# A minibinder against a Microbacterium GAF domain-containing protein

The target is a GAF domain-containing protein from Microbacterium, or possibly one domain of it. The binder is a helical miniprotein of 88 residues.

Target sequence: MVELPVFRAPMRSRDDRIPAGSAVARALERGLCGLGGRLDTVPQSLRAAVARTAEAIGERAAQRLERFAAAPHGAFVWAKDAYDFLWLGRLTGDWHYDSNPGAWAVDLVHVRACTWSETPIPHDEAPPSVNATYARGGRNWQRIRDERAAPDTVRLWERFGVA

Starting binder: DIHSLDFAQKLMSRIAKFYEKTGNSGYKSVFRLLKQILEKVVEHNPDKKDAKKLKEYHKKMLEKVAEAAIKRGYDAEEVWKKVEKALE

Predicted starting complex, target first:
Amino acid sequence: MVELPVFRAPMRSRDDRIPAGSAVARALERGLCGLGGRLDTVPQSLRAAVARTAEAIGERAAQRLERFAAAPHGAFVWAKDAYDFLWLGRLTGDWHYDSNPGAWAVDLVHVRACTWSETPIPHDEAPPSVNATYARGGRNWQRIRDERAAPDTVRLWERFGVA
Amino acid sequence: DIHSLDFAQKLMSRIAKFYEKTGNSGYKSVFRLLKQILEKVVEHNPDKKDAKKLKEYHKKMLEKVAEAAIKRGYDAEEVWKKVEKALE
Repeated sequence: MVELPVFRAPMRSRDDRIPAGSAVARALERGLCGLGGRLDTVPQSLRAAVARTAEAIGERAAQRLERFAAAPHGAFVWAKDAYDFLWLGRLTGDWHYDSNPGAWAVDLVHVRACTWSETPIPHDEAPPSVNATYARGGRNWQRIRDERAAPDTVRLWERFGVA
Repeated sequence: DIHSLDFAQKLMSRIAKFYEKTGNSGYKSVFRLLKQILEKVVEHNPDKKDAKKLKEYHKKMLEKVAEAAIKRGYDAEEVWKKVEKALE
């Protein structure tokens, strides 16, 4: 395997009552990355979570949850916080459902451990495709497919990543 | 929560300490990040006492970054002029 994939992780809830950026703030504070999609009861497995998500929310949301969970360990993620700062992280754990009331409150319940950069990455140093994808907006976890994204992200992790 | 005084001070401190440790990004980019935090919190947090405390903390963090930049070889007069501008 030559390069690990790079994703954008907006962590934006479909519940408009949740302030923008609050899920990202929790993610940065606790070393997490994830998706929303709160479920009535704690699923006992990823398979159950995917099935319940398909039923309660929809097939596309369930597919997104599956792809998030299937991302390789060490994959890169880019998040944008409420200050409009970019953060670079690496997935370091498996999917789990976070049943903490704090996770429910910000709708960040499907999570993986994630090691975040020590500080934000200045916009003028971020890969152009990262800036472009966040300029287009949207709420979805997505792979950043531009061929420059992975090599540029690796170089940034060498400078800004946690030792 | 993200516009709280505590969160903002911790983020400013992390940014300043990272610059001290590494010198990554130029000090001017760091000044812009610190200013943006101040502006966002003042815009969204109505507590005037918190705003005053954060402005004082912002100044301390600018000075910390400035001293680190001078130690790394930047011209002291130019750096301190940029601090004054950032405090406007």

The target's site includes an aromatic patch formed by Tyr83, Phe85 and Trp87, and a loop running from Ser117 to Pro122. Asp124, Glu125, Arg159 and Phe160 lie in nearby helices. The binder meets this surface with its N-terminal loop, its first two helices and the loop between them.

All structures and binding outcomes here are computational predictions, and none comes from an assay. Each candidate carries one mutation and is compared with the parent, the best design up to that point.

## The first helix and the target's loop

I15Y replaces a first-helix isoleucine that rests against the target's Thr119 and Pro120. Predicted binding is much weaker. The candidate cannot be placed reliably on the target, so its contacts are unknown, though the tyrosine may simply be too large.

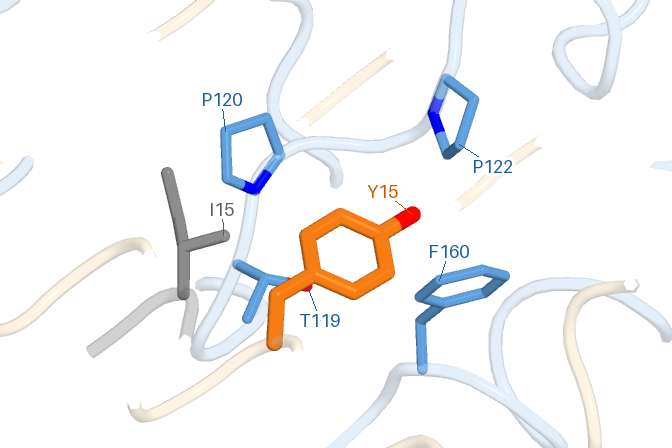
I15Y near the target's Thr119 and Pro120, with the old side chain gray, the new one orange and target residues blue. Only one of the repeated predictions is pictured each time, with dashes for its possible hydrogen bonds; the description keeps to bonds found in a majority of the models.

F18P, one turn along, changes a ring that touches the target's Glu118, Thr119 and Phe160. This is expected to reduce affinity sharply. Again no dependable pose emerges. Proline removes a broad aromatic surface and lacks the backbone NH that a helix needs, and either could matter.

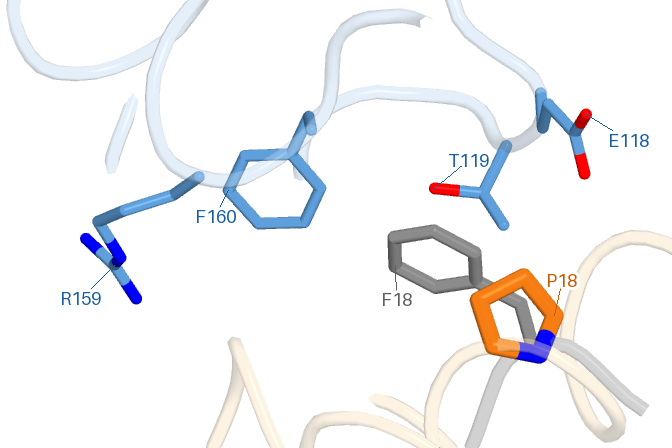
F18P beside the target's Glu118, Thr119, Arg159 and Phe160.

With I15R, the isoleucine on the target's Thr119 and Pro120 becomes long and charged. Predicted binding is weaker. Arginine keeps only Thr119, and the binder shifts. Polar bonds form elsewhere, but its Phe18 leaves Glu118 and Thr119, and its Leu33 leaves Phe85. The new bonds apparently do not repay the lost packing.

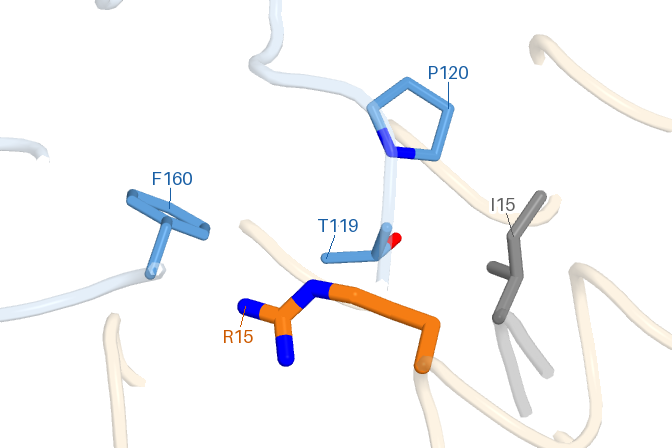
I15R with the target's Thr119, Pro120 and Phe160.

## Both helices around the aromatic patch

L33V shortens a second-helix leucine that lies on the target's Phe85. The mutation is expected to reduce affinity. Valine touches Pro120 and Pro122 instead, while the binder's Leu11 also loses Phe85 and its Gln36 loses a hydrogen bond to the Tyr83 backbone. Reaching Phe85 seems important here.

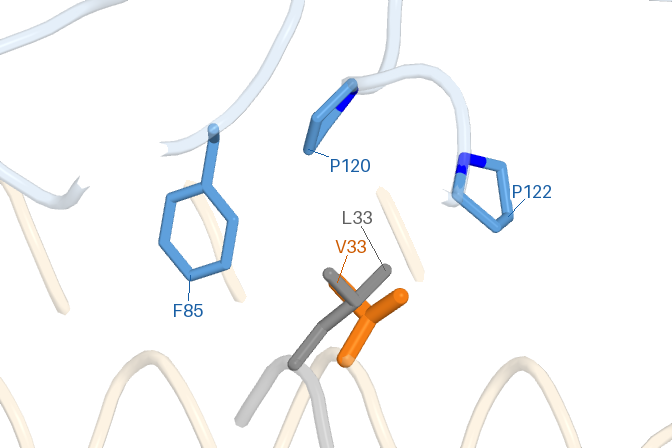
L33V among the target's Phe85, Pro120 and Pro122.

A8Q alters a first-helix alanine with no consistent target contact. Predicted binding comes out weaker. The pose is too uncertain to show why, although a larger polar group might disturb the binder's own packing.

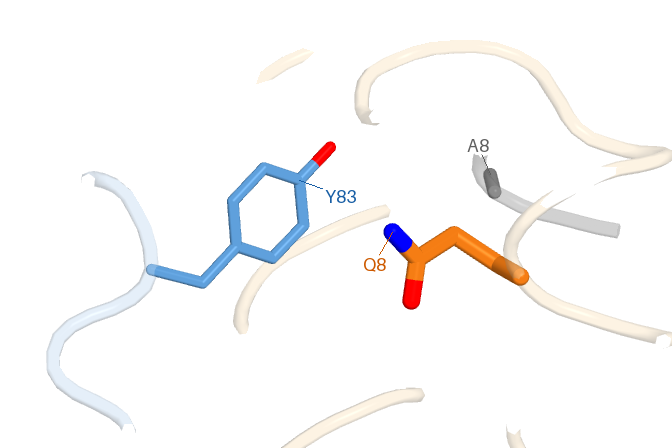
A8Q and the target's Tyr83.

R14Y exchanges a first-helix arginine that hydrogen-bonds to the backbone of the target's Glu118. A large reduction in affinity is expected. No trustworthy arrangement of the complex results. Plausibly, a rigid ring cannot reach that backbone as a flexible arginine does.

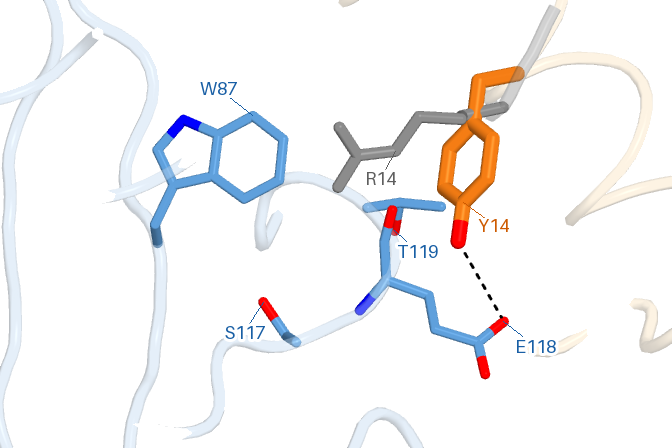
R14Y near the target's Trp87, Ser117, Glu118 and Thr119.

L33M gives the leucine on the target's Phe85 a longer, unbranched replacement. Predicted binding is much stronger, and this candidate becomes the parent. Methionine keeps Phe85 and adds Pro120. The binder's His3 also gains Tyr83 and its Arg14 gains Trp87, though its Ile15 loses Thr119. A flexible nonpolar chain probably suits the gap between the aromatic patch and the loop.

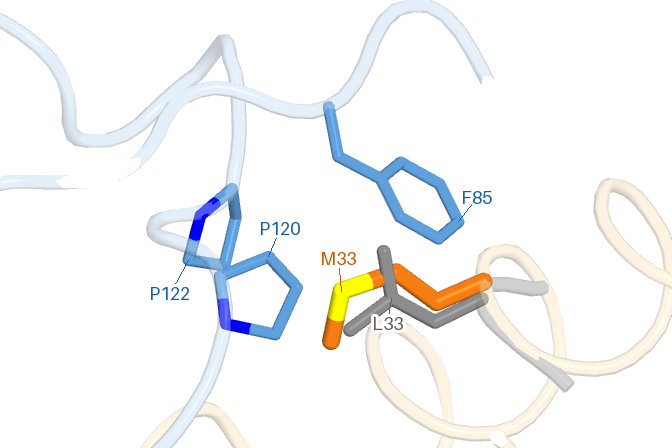
L33M with the target's Phe85, Pro120 and Pro122.

I37V trims a second-helix residue that, in this parent, touches the target's Tyr83 and Phe85. It is expected to enhance affinity and is carried forward alongside L33M. Valine retains both rings, and the binder's Arg14 now lies against Glu118. The contacts explain little, but losing one carbon may let the helices settle more comfortably.

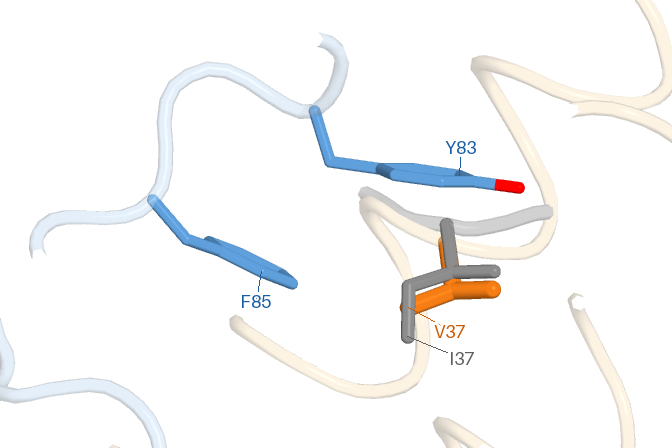
I37V against the target's Tyr83 and Phe85.

## The polar rim and the first helix

S25W changes a serine in the binder's connecting loop that hydrogen-bonds to the target's Glu125. Predicted binding is far weaker. Tryptophan spreads over Thr119, Pro122, Glu125 and Phe160, but the hydrogen bond is gone. The binder's Arg14 loses its bond to the Ser117 backbone and its packing with Glu118, and its Val37 leaves Tyr83. The bulky ring may prop the interface out of position.

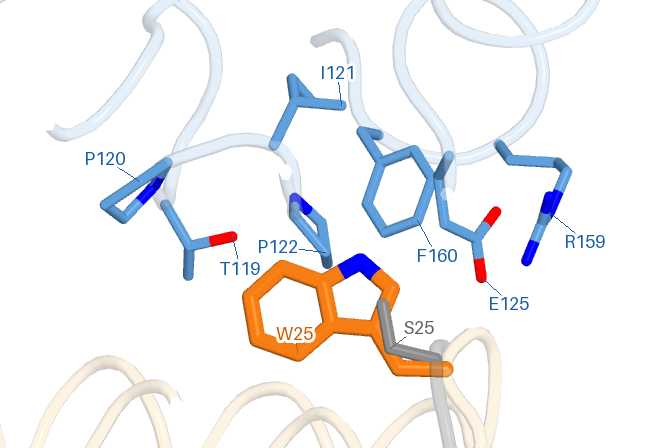
S25W near the target's Thr119, Pro122, Glu125 and Phe160.

A8N revisits the alanine, which now just grazes the target's Tyr83. This is expected to reduce affinity greatly. Asparagine makes no more contact than alanine does. Despite gains elsewhere, the binder's Phe7 and Leu11 lose Tyr83, and its Ile2 loses Ala82. Together with A8Q, this suggests that larger polar side chains fit poorly here.

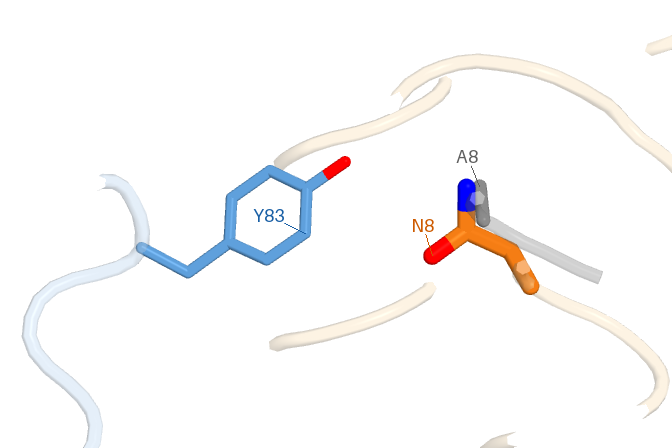
A8N beside the target's Tyr83.

L11Y enlarges a first-helix leucine nestled against the target's Tyr83, Phe85 and Trp87. Predicted binding becomes much weaker. Tyrosine keeps those rings, reaches Pro120 and hydrogen-bonds to Asp81 and Trp87. However, the binder's His3 leaves Tyr83, and its Arg14 loses the Ser117 bond and Glu118 packing. The extra bulk probably displaces neighbors, so a better-connected residue need not make a better interface.

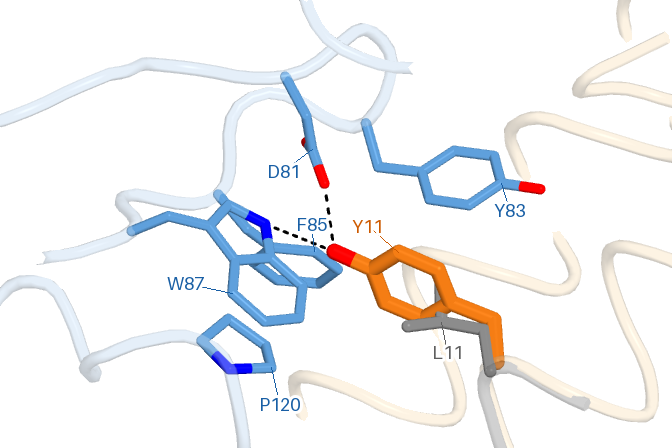
L11Y among the target's Asp81, Tyr83, Phe85, Trp87 and Pro120.

R32N replaces a second-helix arginine that forms a salt bridge with the target's Asp124. Affinity is expected to fall. The short, neutral asparagine makes no lasting target contact, so the lost charge pair is the likely cause.

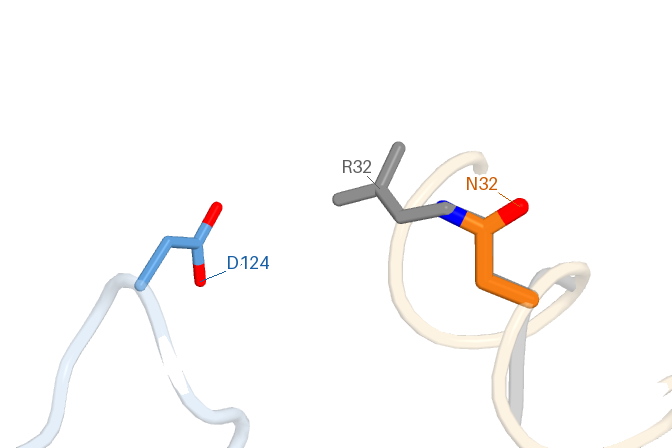
R32N opposite the target's Asp124.

F18L puts an aliphatic side chain in place of the ring touching the target's Glu118, Thr119 and Phe160. The result is much weaker predicted binding. Leucine holds only Thr119, and the binder's Arg14 loses its Ser117 bond. Since leucine suits helices well, this candidate and F18P together point to a need for the ring's broad surface.

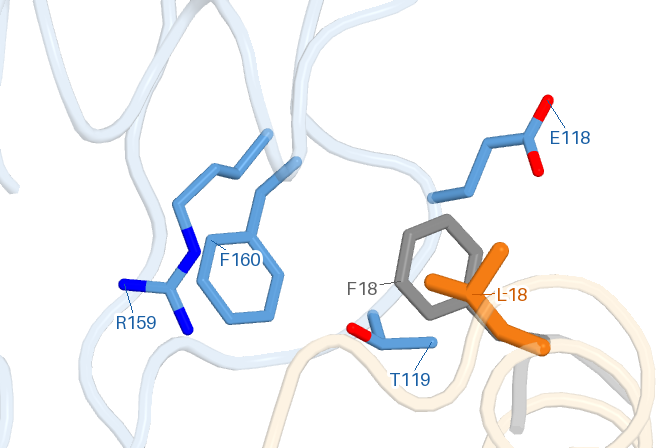
F18L with the target's Glu118, Thr119, Arg159 and Phe160.

I15F swaps the isoleucine, now touching the target's Pro120, for a nonpolar ring. This is expected to reduce affinity. Phenylalanine keeps Pro120 and adds Phe85, but the binder's Arg14 gives up the Ser117 bond and Glu118 packing. Tyrosine, arginine and phenylalanine are all larger than isoleucine, which suggests that room is limited here.

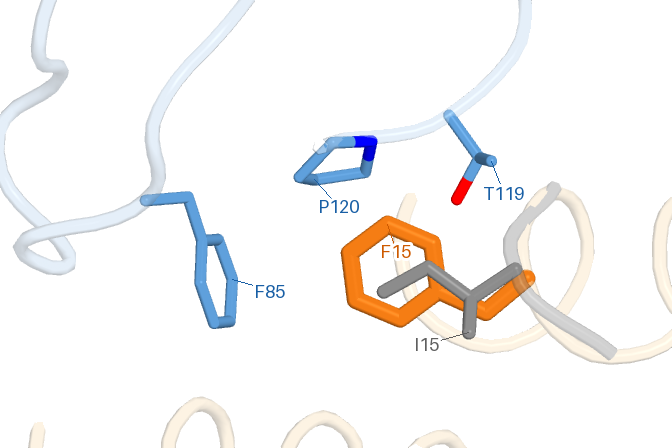
I15F near the target's Phe85, Thr119 and Pro120.

## The N-terminal loop and the contacts around Phe85

H3F changes a histidine in the binder's N-terminal loop that leans on the target's Tyr83. Predicted binding is stronger, making L33M+I37V+H3F the parent. Phenylalanine touches Ala82 as well as Tyr83. The binder's Met33 gains Pro122, while its Arg14 loses the Ser117 bond, showing that this bond is dispensable. A more hydrophobic ring likely covers this edge of the patch better.

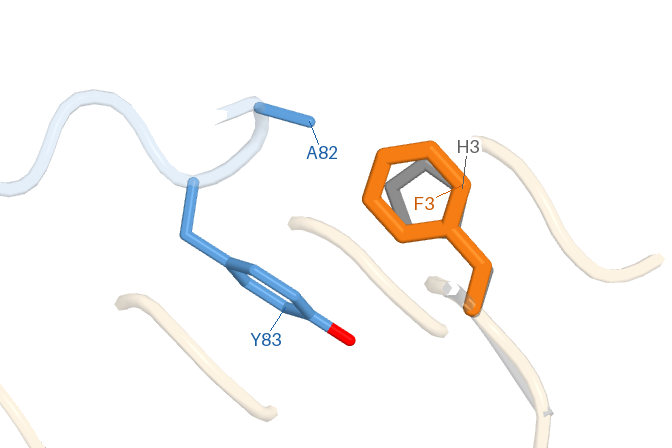
H3F against the target's Ala82 and Tyr83.

Q36K replaces a second-helix glutamine that touches the target's Phe85 and hydrogen-bonds to the Tyr83 backbone. Predicted binding is essentially unchanged, and the parent keeps glutamine. Lysine retains Phe85 and trades the hydrogen bond for a salt bridge with Asp84, apparently an even exchange.

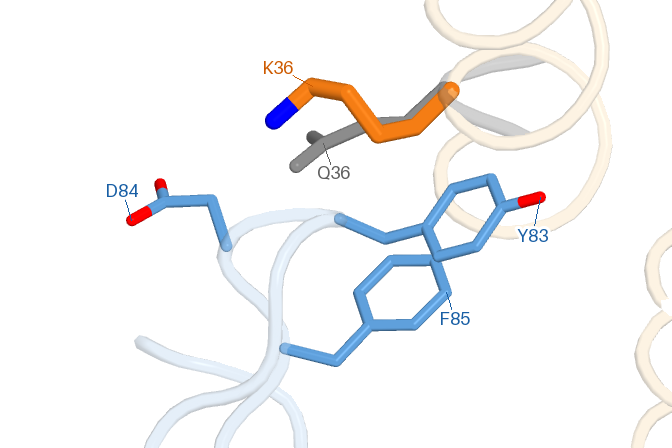
Q36K with the target's Tyr83, Asp84 and Phe85.

L11A cuts back the leucine lying against the target's Tyr83, Phe85 and Trp87. The mutation is expected to reduce affinity. Alanine only brushes Tyr83, probably leaving a gap. Taken with L11Y, this implies that the position suits a medium-sized nonpolar residue.

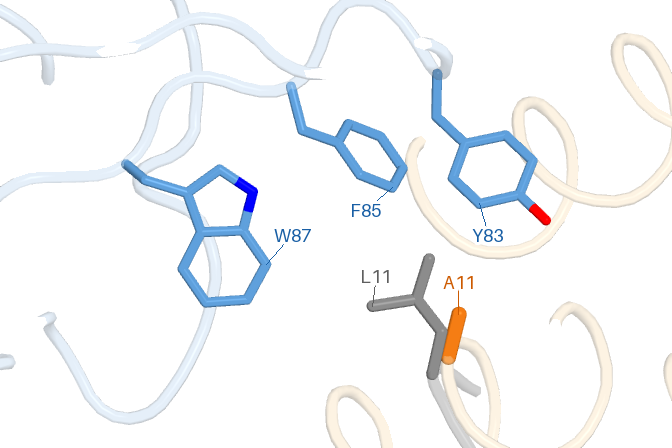
L11A beside the target's Tyr83, Phe85 and Trp87.

M33V shortens the methionine that now spans the target's Phe85 and Pro122. Predicted binding is far weaker. Valine touches only Pro120. Although the first helix gains contacts with the target's loop, the binder's Ile2 and Phe3 lose Ala82, and its Leu11 loses Tyr83. As in L33V, valine seems too short to reach Phe85.

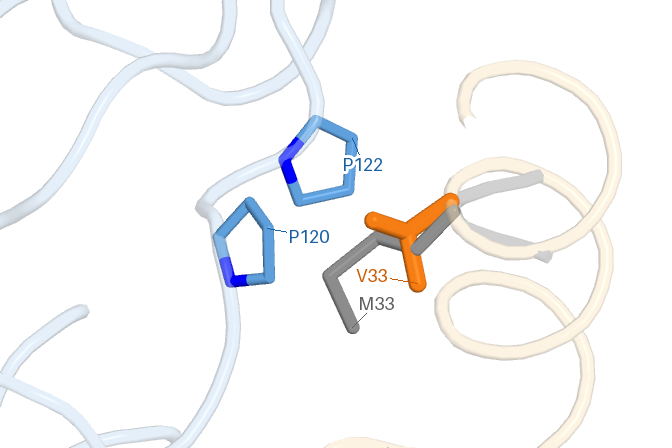
M33V near the target's Pro120 and Pro122, with the old binder laid onto the new pose.

## The whole interface

The best design is H3F+L33M+I37V. Its predicted binding is much stronger than the starting binder's, and its interface is modelled with confidence.

Final binder: DIFSLDFAQKLMSRIAKFYEKTGNSGYKSVFRMLKQVLEKVVEHNPDKKDAKKLKEYHKKMLEKVAEAAIKRGYDAEEVWKKVEKALE

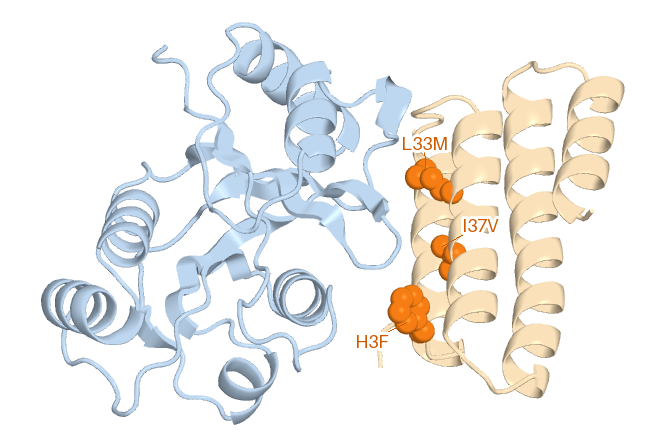
The final complex, with the target pale blue, the binder pale orange and the side chains that differ from the start as orange spheres.

The predictions favor close, nonpolar coverage of the target's Tyr83, Phe85 and Trp87. On the binder, that means a hydrophobic ring at position 3, a medium-sized leucine at 11, a long, flexible methionine at 33 and a compact valine at 37. The binder's Ile2, Phe7, Lys40 and Val41 also contact this patch or its edge, but their preferences are untested. Along the target's loop, the predictions favor isoleucine at binder position 15 and phenylalanine at 18, which also reaches the target's Phe160.

Around this core, they favor polar partners on the binder: Arg14 for the target's Glu118 backbone, a small Ser25 for Glu125 and a positive Arg32 for Asp124. Glutamine and lysine serve about equally at binder position 36.

The changes to avoid are added bulk at binder positions 8, 11, 15 and 25, shorter side chains at 11, 32 and 33, tyrosine at 14, and loss of the ring at 18. In these predictions, an added contact tends to help only when the surrounding packing stays largely intact.